The target was the flagellar protein FliT from Pseudomonadota, possibly just one domain of it. The site was a largely helical surface with both hydrophobic and charged side chains, and the binder was a nanobody (VHH) of 116 residues.

Target sequence: MEQWTQDEAIAFECARECITDLMGIQSGLLCEEENKPNPDQASIDKYKAELSRLVRERTALTVTNQTEIARVRSEYGAMVRAWRASHKAMVQ

Starting nanobody: QLQLVESGGGLVQAGGSLRLSCTASGSLLLMGWFRQGPGKEREFVAVINGLNGSTYYVDSVKGRFTISRDNAKNTLYLQMNSLKSEDTAVYYCAAILRSLVSKMYWGKGTRVTVSS

All structures and binding effects here came from computation, and none was measured. Numbering runs sequentially along each chain and follows no antibody scheme. Every substitution was made in the nanobody, and each variant was compared with the parent sequence, meaning the best design at that point.

S54P with R98L made the modelled interaction much weaker. Binder S54 had rested against target M90, while binder R98 had touched target Y47 and made a backbone hydrogen bond to Q26. The variant could not be placed reliably on the target. Proline may have distorted its loop, but the two substitutions were not tested separately.

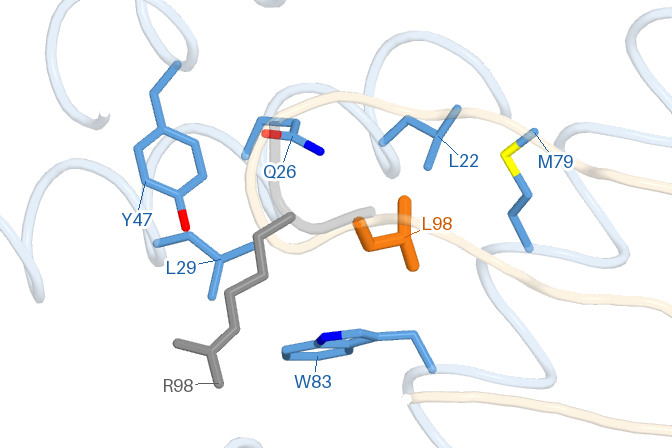
R98L is shown near target Q26, L29 and Y47, with the old side chain gray, the new one orange and target residues blue. Dashes in these pictures mark polar contacts in a single prediction; the text follows the consensus of the predictions, so the two can differ.

L51F, I96V and S99M together gave a far poorer predicted binder. In the parent sequence, L51 lay against target L29 and W83, I96 against target M79, and S99 against target K46 and Y47. No dependable binding mode emerged, and with these patches all altered at once, the responsible change stayed unknown.

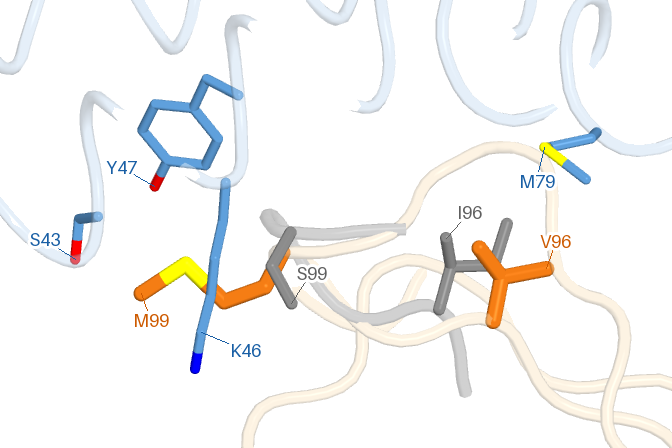
S99M and I96V are shown with target S43, K46, Y47 and M79.

V101M alone was predicted to be strongly deleterious. The valine had nestled against target L22 and Q26, and with methionine the complex became uncertain. This suggested a space suited to a short, branched side chain, with little room for a longer one.

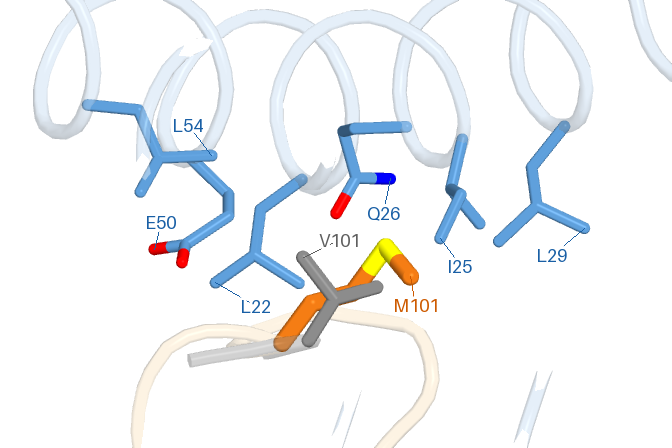
V101M is shown among target L22, I25, Q26 and L54.

Predicted binding was much weaker with L29F, T55W and K103R. Binder L29 had occupied a hydrophobic patch formed by target I25, L29 and W83, whereas binder T55 and K103 had only grazed target A89 and M79, respectively. Crowding by phenylalanine was plausible, but there was no trustworthy structure to check, and the other substitutions could have contributed.

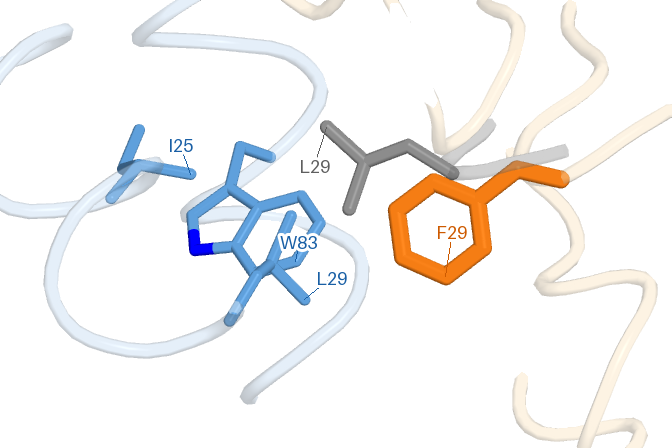
Binder L29F is shown beside target I25, L29 and W83.

With N52F, the modelled interaction got stronger. Asparagine had contacted target M90, and phenylalanine kept that contact while also reaching target H87. The broad ring probably covered more of this surface, since aromatics pair well with both histidine and methionine. This variant became the parent sequence.

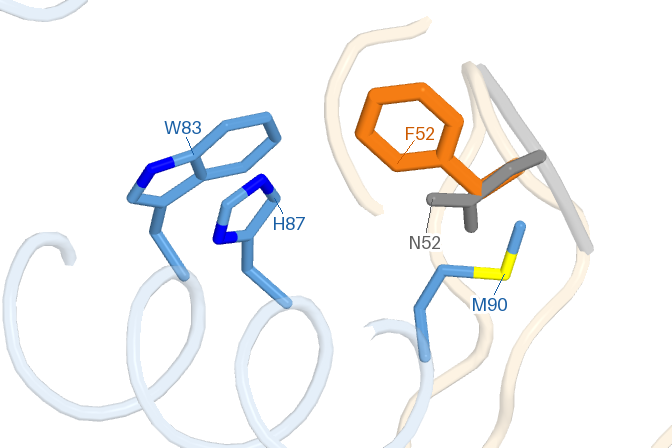
N52F is shown with target W83, H87 and M90.

S102D was far inferior by the score. Serine had hydrogen bonded to target E50 and R53, made a backbone hydrogen bond to E50 as well, and leaned on target Y76. The aspartate variant had no convincing placement. Although an acid might have paired with R53, it more likely repelled E50 and upset a network suited to a small hydroxyl.

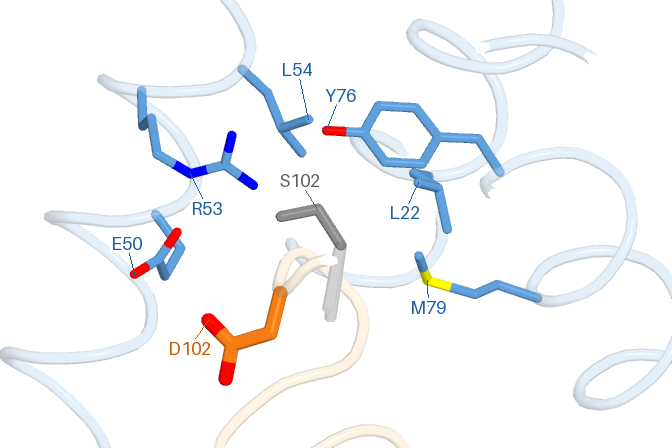
S102D is shown near target E50, R53 and Y76.

Combining V47T and T55A made predicted binding much weaker. Binder V47 had only brushed target A82 and S86, and binder T55 was similarly marginal at target A89, yet the variant lost any well-defined binding mode. Such light contacts did not explain the result.

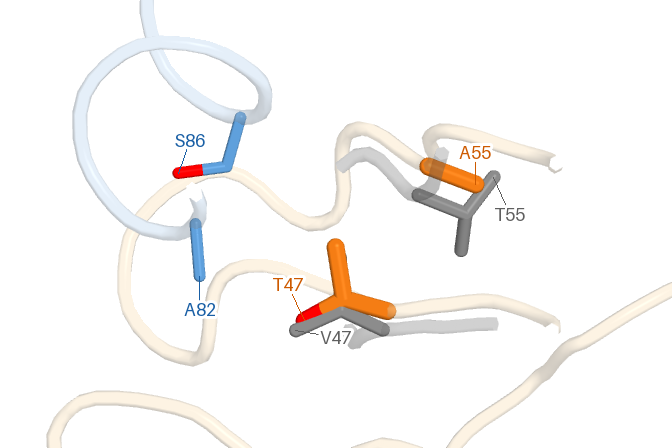
V47T and T55A are shown with target A82 and S86.

L30A, F52D and R98P were predicted to be highly deleterious as a set. Binder L30 had sat against target A82 and W83, binder F52 had covered target H87 and M90, and binder R98 had a backbone hydrogen bond to target Q26. The new complex was unreliable. Lost hydrophobic surface or a backbone constrained by proline could each have been the cause.

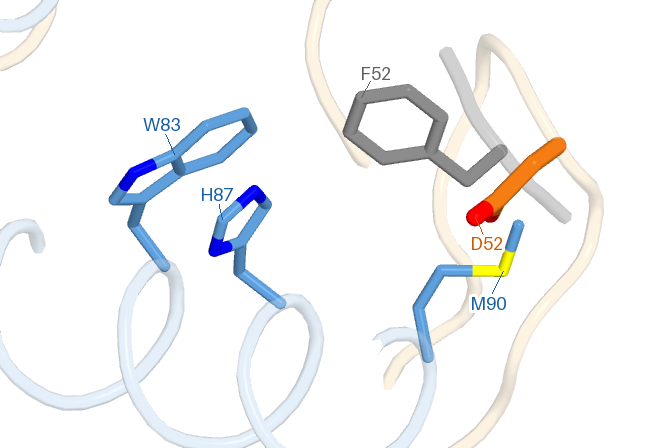
F52D is shown near target W83, H87 and M90, with the variant laid onto the earlier design's pose.

I96F on its own produced a much poorer predicted binder. Isoleucine had pressed against target M79, and phenylalanine left the nanobody without a credible position. Both are hydrophobic, so the larger, flatter shape was the likely problem.

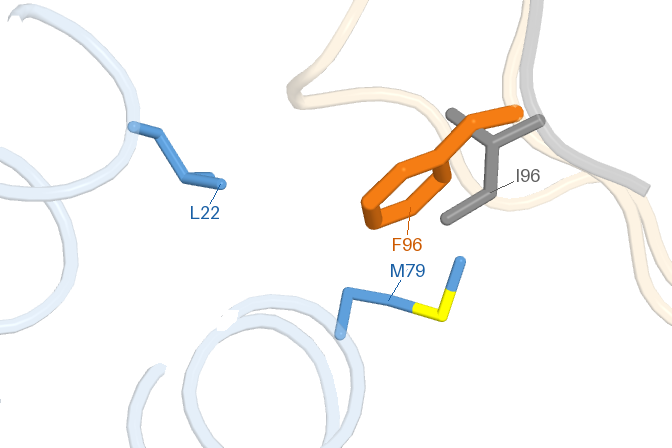
I96F is shown beside target L22 and M79.

The modelled interaction got far weaker with L100D. Leucine had lain along target E50, and aspartate put a negative charge close to that glutamate. Repulsion was the natural explanation, and added packing between binder N49 and target S86 did not compensate.

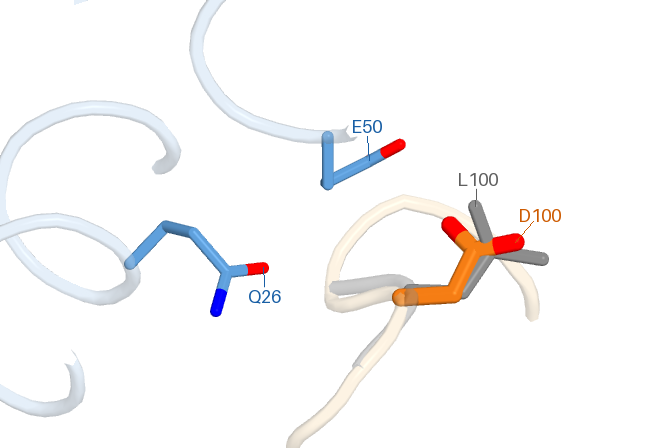
L100D is shown with target Q26 and E50.

A variant carrying G50L, F52N and L100Q was inferior by the score. Binder position 50 had no consistent target contact before or after, and glutamine at 100 still touched target E50. Returning to asparagine at 52 kept target M90 but gave up H87, which probably contributed, given the earlier N52F result. Elsewhere, binder L29 lost target I25, and binder S99 lost target Y47.

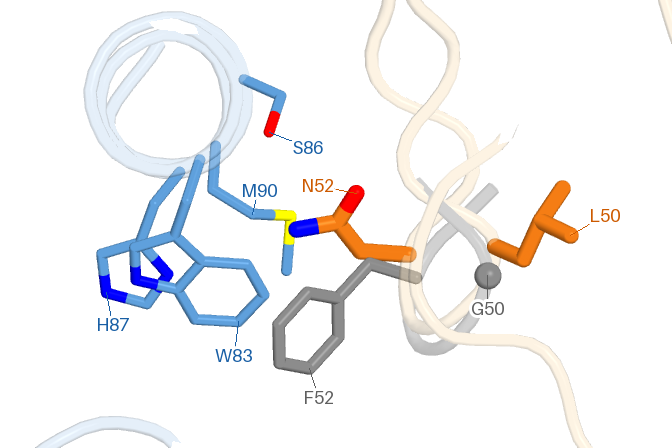
F52N and G50L are shown with target W83, S86, H87 and M90.

F52W plus S102V was predicted to be severely deleterious. No reliable complex was obtained, so it was unclear whether tryptophan could take over the contacts with target H87 and M90. Valine lacks the hydroxyl that serine had offered to target E50 and R53, making it a reasonable suspect, though not an isolated one.

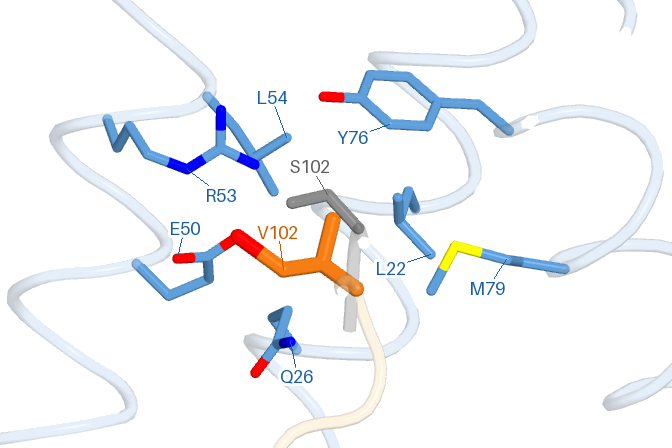
S102V is shown among target E50, R53, L54 and Y76.

Pairing L100R with M104E left predicted binding far weaker. Binder L100 had contacted target E50, binder M104 had contacted target M79, and the variant's placement was uncertain. Glutamate would be a poor partner for a nonpolar methionine, but this pair alone could not show which substitution mattered.

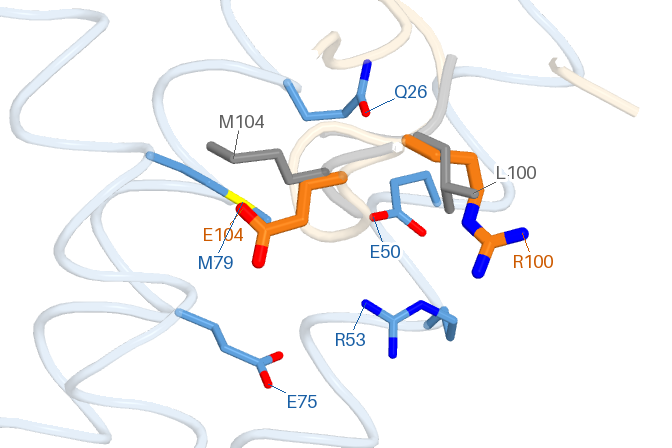
M104E and L100R are shown near target E50, R53, E75 and M79, with the variant superimposed on the earlier design's pose.

L29F, L51K and V101P yielded a far poorer predicted binder. Both binder leucines had met target L29 and W83, and the valine had met target L22 and Q26. Extra bulk, a charge in a hydrophobic patch and a restricted backbone were all possible liabilities, which the poorly defined complex could not distinguish.

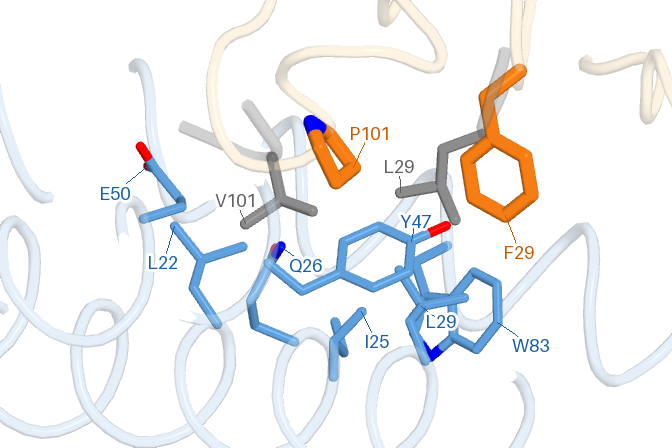
Binder V101P and L29F are shown with target L22, I25, Q26, L29 and W83.

L51V, R98K and S99E together were predicted to be beneficial. Valine kept target W83 but no longer reached target L29. Lysine retained the backbone hydrogen bond to target Q26 and lay against target L29 and Y47, while glutamate preserved serine's contacts with target K46 and Y47. An acid near K46 may have helped, as may the lysine's packing, but neither was isolated. All three were carried into the parent sequence.

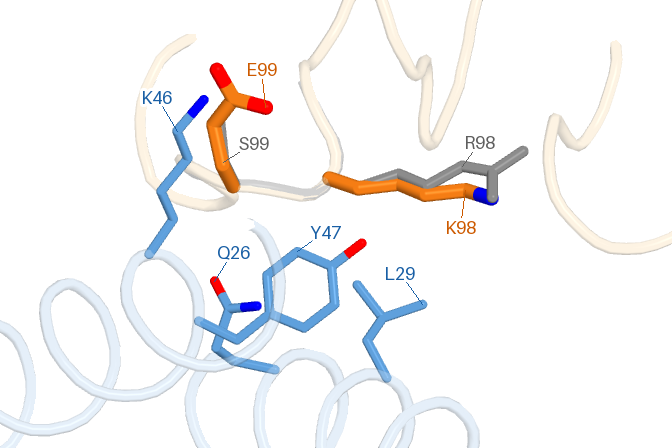
S99E and R98K are shown with target Q26, L29, K46 and Y47.

S54G with L100R made predicted binding stronger. In this parent sequence, L100 only skimmed target Q26 and E50. Arginine packed against target E50 and R53 and formed a salt bridge with E50, despite the nearby positive charge of R53. Glycine gave up serine's hydrogen bond to the backbone of target S86 and its contact with M90, leaving only slight contact with target S86 and A89.

Elsewhere, binder V101 gained a backbone hydrogen bond to target Q26, while binder F52 lost target M90 and binder E99 lost target Y47. The salt bridge was a plausible source of the gain, consistent with L100D, although S54G could have contributed. The result also pointed toward M104E as the trouble in the earlier L100R variant. Both S54G and L100R were kept.

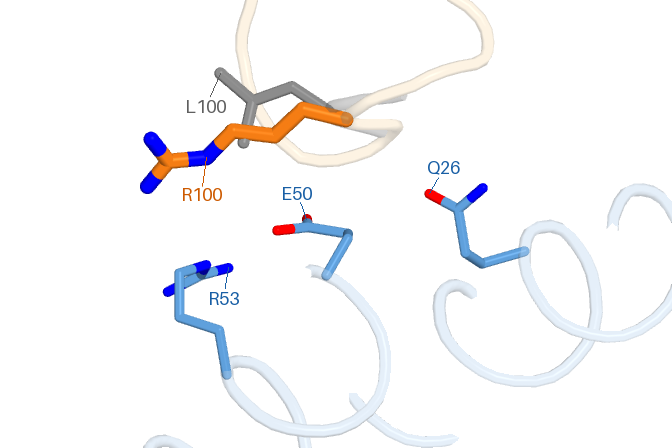
L100R is shown beside target Q26, E50 and R53.

That variant was the best overall, carrying L51V, N52F, S54G, R98K, S99E and L100R. It was a far better predicted binder than the starting nanobody, and its interface was modelled with confidence.

Final nanobody: QLQLVESGGGLVQAGGSLRLSCTASGSLLLMGWFRQGPGKEREFVAVINGVFGGTYYVDSVKGRFTISRDNAKNTLYLQMNSLKSEDTAVYYCAAILKERVSKMYWGKGTRVTVSS

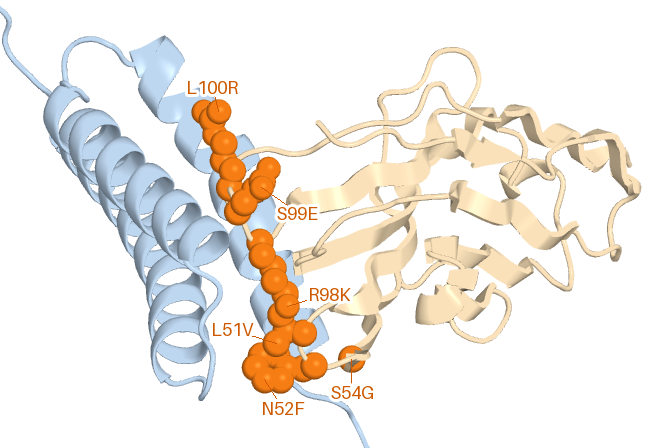
The whole final complex is shown with the target pale blue, the binder pale orange and the side chains that differ from the start as orange spheres.

Overall, the predictions favored hydrophobic coverage around target W83, supplied by binder L29, L30, V51 and an aromatic F52 that also reached target H87. Beside these, binder N49 hydrogen bonded to target S86, and binder Y56 rested on target A85. They also favored nonpolar I96 and M104 against target M79, and a compact V101 against target L22 and Q26.

On the polar side, the preferred binder kept the small hydroxyl of S102 at target E50 and R53, and the backbone hydrogen bond from K98 to target Q26. It matched charges too, with salt bridges from E99 to target K46 and from R100 to target E50.

The clearest things to avoid, each predicted from a single substitution, were aspartate at binder 100 or 102, close to target E50, and the bulkier I96F and V101M. Prolines, phenylalanine at binder 29 and glutamate at binder 104 appeared only in combinations that fared badly, so the case against each was less certain.